Side-chain substitutions in a minibinder against a DUF507 family protein

The target was a DUF507 family protein from Aquificota, or possibly one domain of it.

Target sequence: MMSRERMFYLAEKISDELKKSGIKIKDSRKLRSVIINTLTEEVRFFETLDREARDRISKMSKPVAEGSGEWLALYERYFEEAFRKRVRI

Starting binder sequence: MDEEEIDLVELLSKLSDEEKRFVKRLYSNIMEEVVGDDDPETREVVFKAVVKAVVEFWDWFRKEIIELRN

Co-folded model of the target and the binder:
Amino acid sequence: MMSRERMFYLAEKISDELKKSGIKIKDSRKLRSVIINTLTEEVRFFETLDREARDRISKMSKPVAEGSGEWLALYERYFEEAFRKRVRI
Amino acid sequence: MDEEEIDLVELLSKLSDEEKRFVKRLYSNIMEEVVGDDDPETREVVFKAVVKAVVEFWDWFRKEIIELRN
């Protein structure tokens, strides 16, 4: 589960970049909430992809050590496949 | 300013399709709900800020999900 502290950190980084640019921000409190809400939705989406990828690896007949180079390669492939099933690109 | 266009294309080419989706959603929400002006310079600034943040977020996200579970 993504922590609120890390979401706030990302939101502050974006806010800082925008403030340094000098663009007009209608409501700075709304900026923070828009970013946090978007992050929350994306985290839930990616957690679904992560779970599916891990599940596929765990069901393989040959065990693959989590964190190994082979595991990471399979994870990336299966994560990508899970993504493409849900998002037509 | 071709250099600005090239930088944006190069940044996008480094992104996975998952990152591109996230960038697009975050950029659109910020532009629609928070930013007062909708001109090319403003769009570019917001887009770059979002891309930079998403790249940092995605690397952190992978570490949280894969490497730091223990």
């Amino acid at each position: 589960m993504m922590s609120r502290e890390r979401m706030f950190y990302l939101a502050e980084k974006i806010s800082d970049e925008l403030k340094k640019s000098g663009i007009k921000i209608k409501d700075s409190r709304k900026l923070r909430s828009v970013i946090i809400n978007t992050l929350t939705e994306e985290v839930r989406f990616f957690e679904t992809l992560d779970r599916e990828a891990r599940d596929r690896i765990s069901k393989m007949s040959k065990p693959v050590a989590e964190g190994s180079g082979e595991w990471l390669a399979l994870y990336e492939r299966y994560f990508e496949e899970a993504f493409r099933k849900r998002v037509r690109i | 300013m071709d250099e600005e266009e090239i930088d944006l294309v190069e940044l996008l080419s480094k992104l996975s399709d998952e990152e591109k989706r996230f960038v697009k959603r975050l950029y659109s929400n910020i532009m629609e709900e928070v930013v007062g002006d909708d001109d090319p310079e403003t769009r570019e600034v917001v887009f770059k800020a979002v891309v930079k943040a998403v790249v940092e977020f995605w690397d952190w996200f992978r570490k949280e999900i894969i490497e730091l579970r223990n």

All structures and all shifts in binding described here were computed, and none was checked by experiment.

The first mutant carried V9L, in the binder's first helix, where the valine had no lasting contact with the target. The prediction placed it level with the starting design, which remained the baseline. Leucine made no such contact either, so its extra carbon probably had nothing to bind.

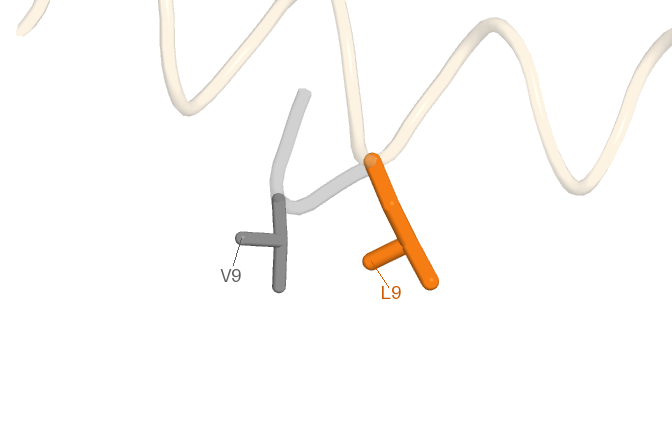
V9L, with the old side chain in gray and the new one in orange; target residues, blue in these close-ups, are too distant to appear here. Only one of the repeated predictions is pictured each time, with dashes for its possible hydrogen bonds; the text counts only contacts that most of the models share.

R21S altered a second-helix arginine that formed a salt bridge with target E42 and lay against target F45, F83 and V87. This mutant was expected to bind about as well as the baseline and was not kept. Serine retained only the contact with target F83, suggesting that the long, charged side chain contributed less than its contacts implied.

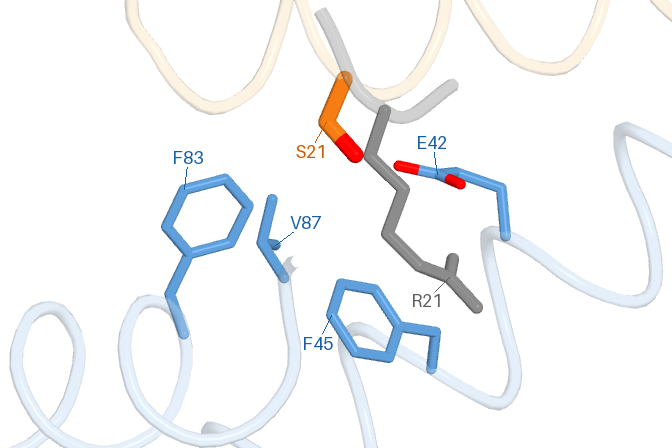
R21S beside target E42, F45, F83 and V87.

E32K/A49V combined changes in two helices. In the second, E32 only grazed target K26, while in the third, A49 rested on target E17 and L18. The mutant came out ahead in the prediction and became the baseline. K32 made a backbone hydrogen bond to target K26, and V49 reached target I14 while keeping both of the alanine's partners. Valine may have filled a hydrophobic space more completely, but the gain could not be assigned to either substitution alone.

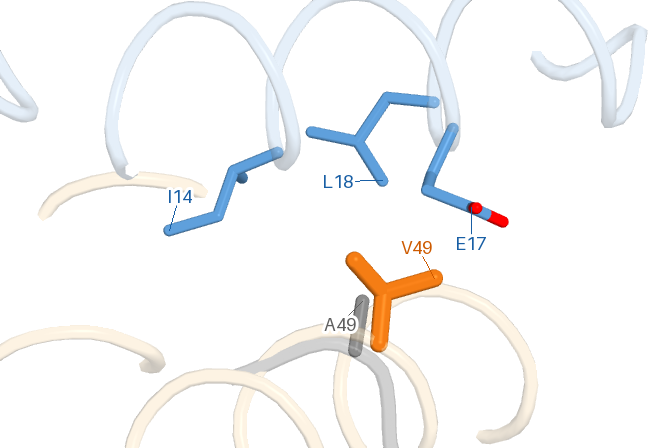
A49V with target I14, E17 and L18.

In E33K/E64D, one glutamate, near the end of the second helix, had touched target V34, and the other, in the third helix, had brushed target M2. No appreciable change in binding was predicted, and the baseline stood. K33 still touched target V34, and D64 formed a salt bridge with target R6. Neither the charge reversal nor the new ion pair brought an evident benefit in this combination.

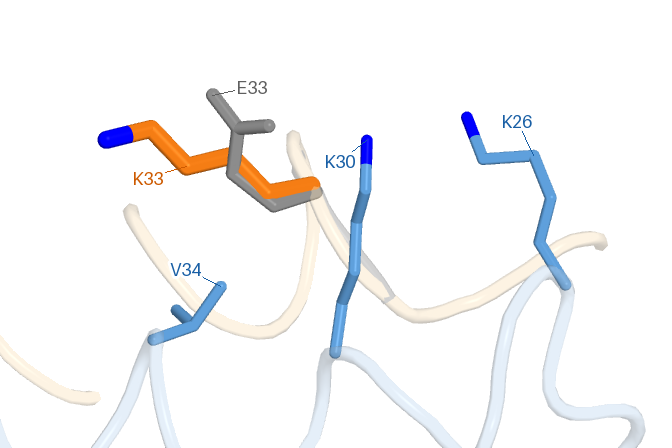
E33K near target K26, K30 and V34.

E64M/R69F replaced two charged residues toward the binder's C-terminus with hydrophobic ones. E64 had only its marginal contact with target M2, whereas R69 paired with target D50 and lay against the similarly charged target R54. The mutant tied with the baseline in the prediction and was set aside. Neither new side chain settled on the target. Losing an attraction and a repulsion together may have left little net effect.

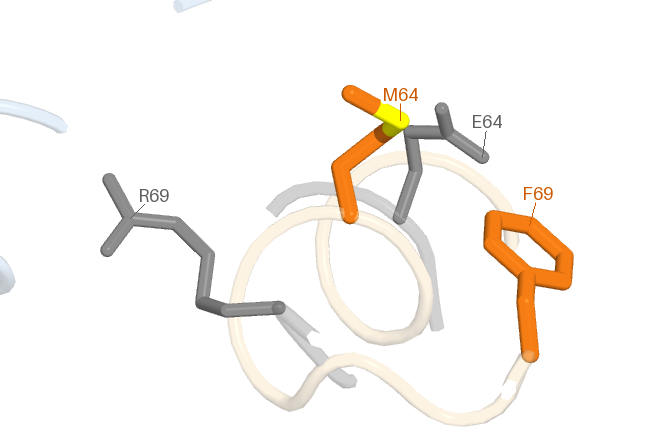
R69F and E64M, with the old binder overlaid on the new pose and no target residue near enough to be drawn.

V45I enlarged a third-helix valine that touched target I23. Predicted binding was essentially unchanged, so valine stayed. Isoleucine met the same target residue and no other, which suggested that the smaller branched side chain already sufficed.

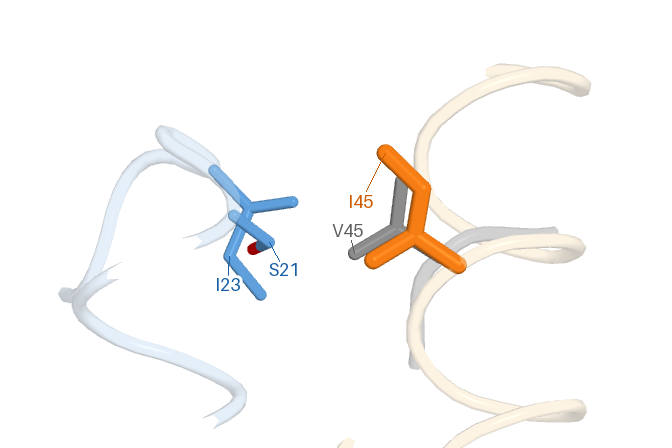
V45I next to target S21 and I23.

E33F put an aromatic ring in place of the glutamate resting on target V34. This mutant was expected to be a stronger binder and was adopted as the baseline. F33 lay against target K30, L31 and V34, and its backbone took over a hydrogen bond to the backbone of target K26 previously made by binder V34. Nearby, binder N29, I30 and V34 gained contacts with target V34, L31 and I23, respectively, although binder V34 left target L31. The ring probably covered this largely nonpolar patch better than glutamate or lysine could.

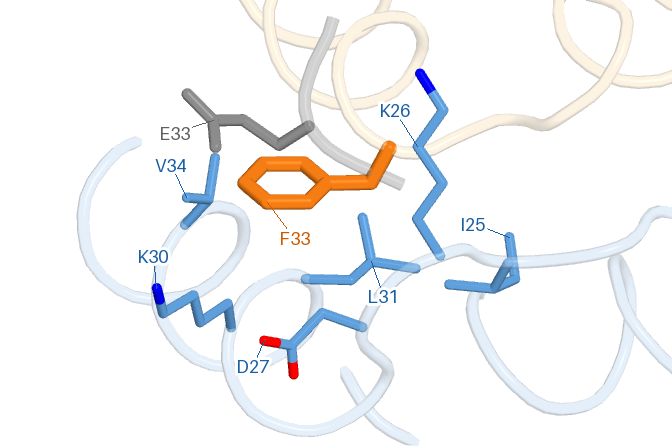
E33F among target K26, K30, L31 and V34, with the old binder overlaid on the new pose.

R25N shortened a second-helix arginine that formed salt bridges with target E41 and E42. It came out neither ahead nor behind in the prediction and was not carried forward. Asparagine made a hydrogen bond to target E42. Exposed salt bridges often yield little once the cost of displacing water is paid, which may explain why a neutral polar group served equally well.

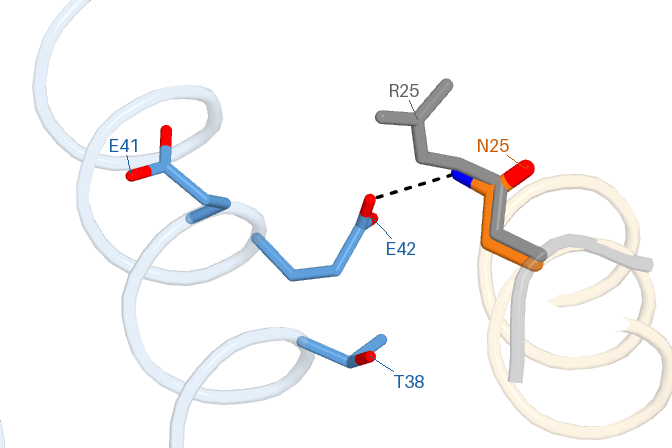
R25N facing target T38, E41 and E42.

F33H/R62I changed both the phenylalanine covering target K30, L31 and V34 and a third-helix arginine paired with target E76. The mutant came out behind in the prediction and was discarded. H33 touched only target V34 and lacked the backbone hydrogen bond to target K26, while I62 found no regular partner. The smaller, more polar ring probably suited the patch less well, but the lost salt bridge could also have contributed.

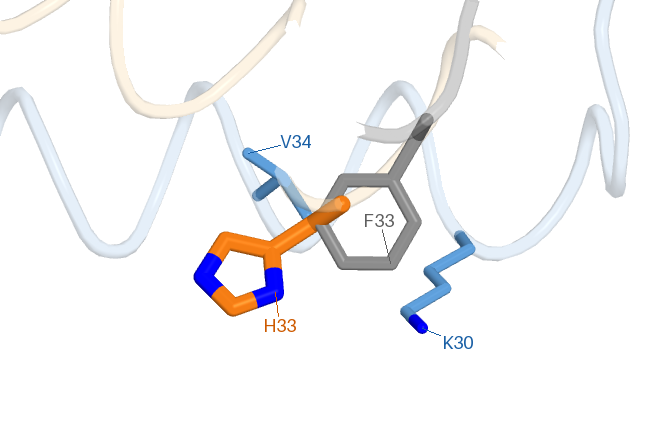
F33H with target K30 and V34, the old binder being overlaid on the new pose.

F22I concerned a second-helix phenylalanine in contact with target L39, E42 and F46. The prediction put this mutant ahead, making it the new baseline. Isoleucine kept target E42 and F46 but no longer reached L39. Elsewhere, binder F61 gained a contact with target E47, and binder D17 no longer sat close to the like charge of target E80. A smaller hydrophobic residue may have let the helices seat more comfortably, though the local contacts alone did not explain the gain.

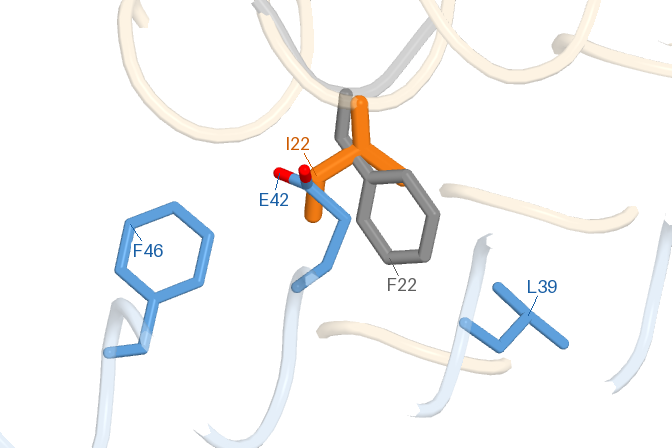
F22I beside target L39, E42 and F46.

V34M/I66M introduced methionine at two binder positions: V34, in the loop between the second and third helices, which touched target I23, and I66, late in the third helix, which touched target Y75. The result was expected to be a weaker binder and was dropped. M34 still met target I23, but binder V46 lost its contact with that residue, and M66 had no persistent partner. Either end of the interface could have been responsible.

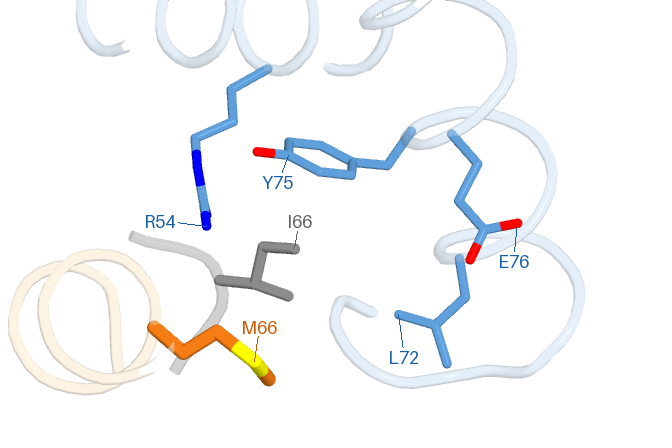
I66M near target R54, L72, Y75 and E76.

F57Y added a hydroxyl to a third-helix ring that lay against target L10, L39 and V43. This mutant fell behind the baseline in the prediction, and phenylalanine was retained. Tyrosine touched target Y9 and L10 instead, leaving L39 and V43, while binder W58 and F61 lost contact with target F79 and F46, respectively. The hydroxyl was probably poorly accommodated in the hydrophobic site, displacing the ring and disturbing its aromatic neighbours.

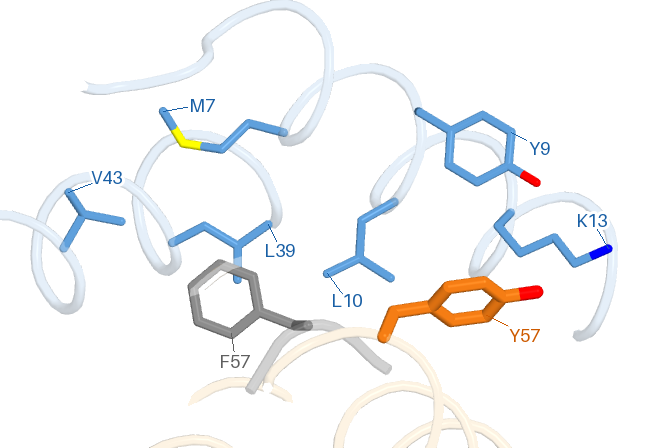
F57Y with target Y9, L10, L39 and V43.

I65V trimmed a third-helix isoleucine that touched target D50 and made a backbone hydrogen bond to target R54. Binding was expected to be much the same, and the baseline was left in place. Valine held neither interaction, so these peripheral contacts appeared to be dispensable.

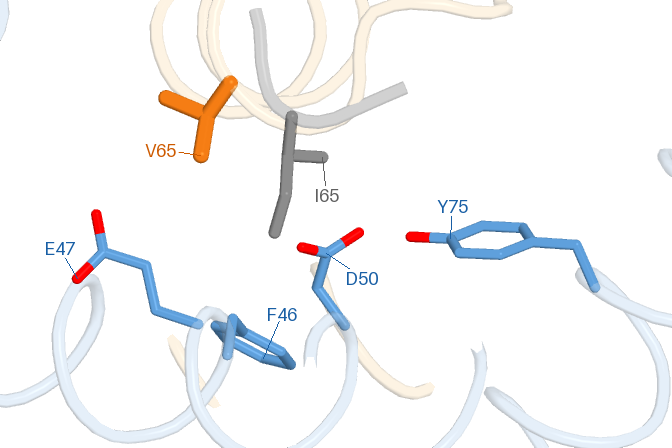
I65V near target F46, E47, D50 and Y75.

V34M was then tested alone, replacing the loop valine that rested on target I23. A weaker binder was predicted, and the substitution was rejected. As in the double mutant, methionine kept the contact with target I23 while binder V46 lost it. The longer side chain may have crowded that neighbour away, and this substitution could by itself account for the earlier decline of V34M/I66M.

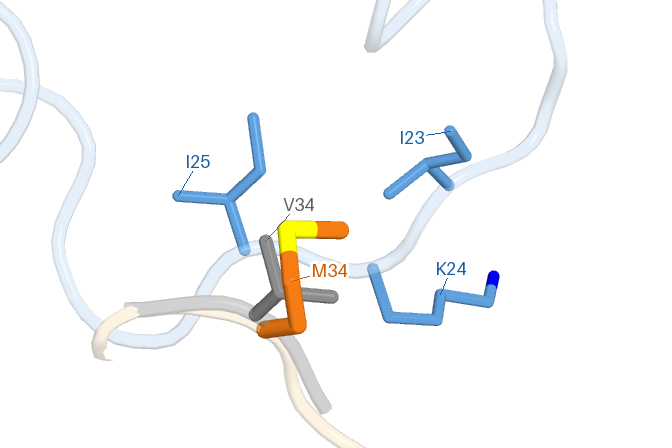
V34M alongside target I23, K24 and I25.

R25N/I66M paired the replacement of an arginine, by now bridged only to target E42, with that of the isoleucine on target Y75. The two designs came out even in the prediction, so neither substitution was kept. N25 again hydrogen-bonded to target E42, and M66 touched target Y75 and F79 and made a backbone hydrogen bond to target R54. The salt bridge between binder R62 and target E76 disappeared without a net penalty, hinting that it was not essential.

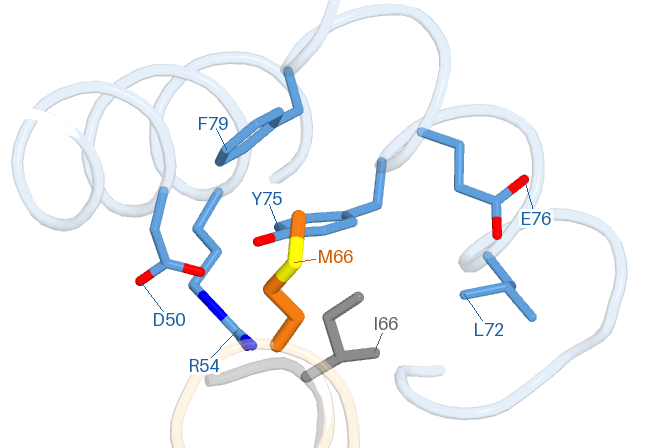
I66M among target R54, Y75, E76 and F79.

E18P affected a glutamate early in the second helix that lay against target F46, F79 and F83, close to the like charge of target E80. The mutant was expected to be a weaker binder and was not retained. Proline kept all three aromatic contacts and removed the charge, but binder F57 and F61 both lost target V43, and binder T42 lost target I23. Because proline restricts the backbone and lacks an amide hydrogen, it may have shifted the helix enough to loosen distant contacts.

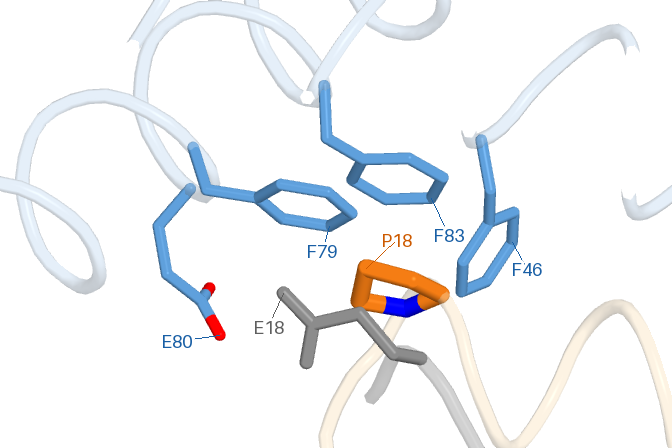
E18P with target F46, F79, E80 and F83.

E64D, on its own, shortened the glutamate that skimmed target M2 and S3. The prediction did not separate it from the baseline, which was kept. Aspartate touched target M1, hydrogen-bonded to the backbone of target M2 and formed a salt bridge with target R6. These additions at the target's N-terminus were probably too exposed to matter much.

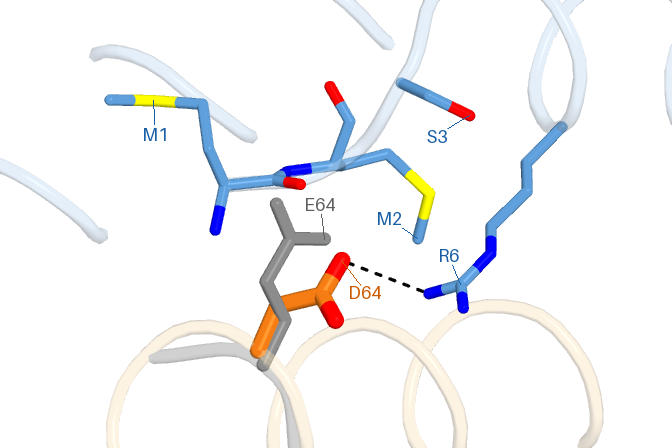
E64D beside target M1, M2, S3 and R6.

I66M was also examined singly, at the isoleucine touching target Y75. It finished level in the prediction and was not adopted. Methionine added target F79 and a backbone hydrogen bond to target R54, but binder I65 lost its own bond to R54 and its contact with target D50. Interactions seemed to have been traded between neighbours, and the neutral result further implicated V34M in the decline of V34M/I66M.

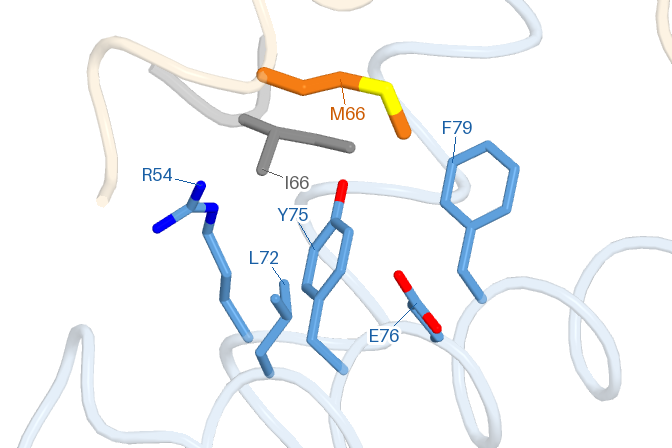
I66M with target R54, Y75 and F79.

R21S was revisited on the current baseline, where the arginine paired with target E42 and touched target F45 and F83. Once more, no clear difference in binding was predicted, and arginine remained. Serine kept only target F83, while binder R25 and F57 gained contacts with target E42, perhaps compensating for the loss.

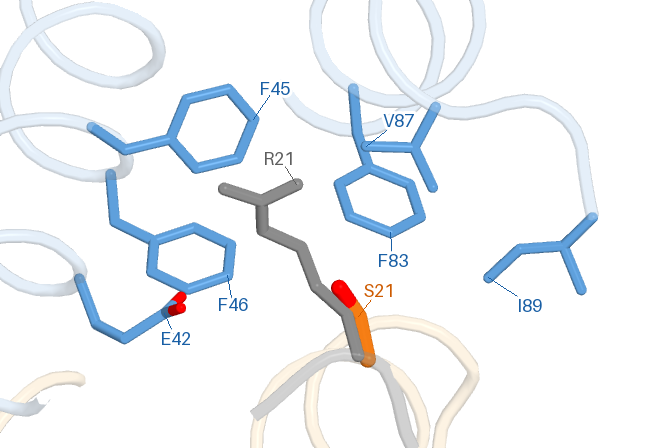
R21S near target E42, F45, F46 and F83.

The best design overall therefore carried F22I/E32K/E33F/A49V. It was expected to be a far stronger binder than the starting design, and its interface was modelled with confidence.

Final binder sequence: MDEEEIDLVELLSKLSDEEKRIVKRLYSNIMKFVVGDDDPETREVVFKVVVKAVVEFWDWFRKEIIELRN

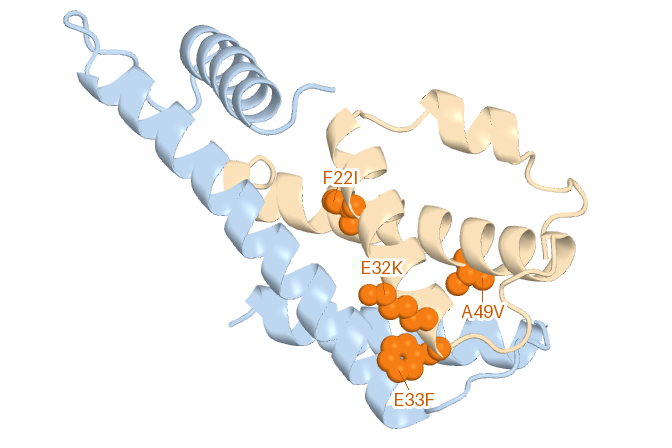
The final complex, with the target in pale blue, the binder in pale orange and the side chains that differ from the start as orange spheres.

Taken together, the predictions favored well-fitted hydrophobic side chains along the binder's second and third helices and the loop between them. They preferred phenylalanine at position 33, over target K30, L31 and V34, and at position 57, against target L10, L39 and V43. Compact branched residues suited position 22 (isoleucine, by target E42 and F46) and position 34 (valine, on target I23). Valine at 49, facing target I14, E17 and L18, was favored jointly with lysine at 32. Binder L26 and I30 on target I35, and W58 and F61 on target F46, extended the modelled hydrophobic interface but were never varied.

The predictions were largely indifferent to the salt bridges at binder positions 21, 25, 64 and 69, and to modest size changes at 45, 65 and 66. They argued against a hydroxyl on the ring at 57, methionine at 34, proline at 18 and the pairing of histidine at 33 with isoleucine at 62. What they favored was a close fit to the target's nonpolar patches that left neighbouring contacts in place.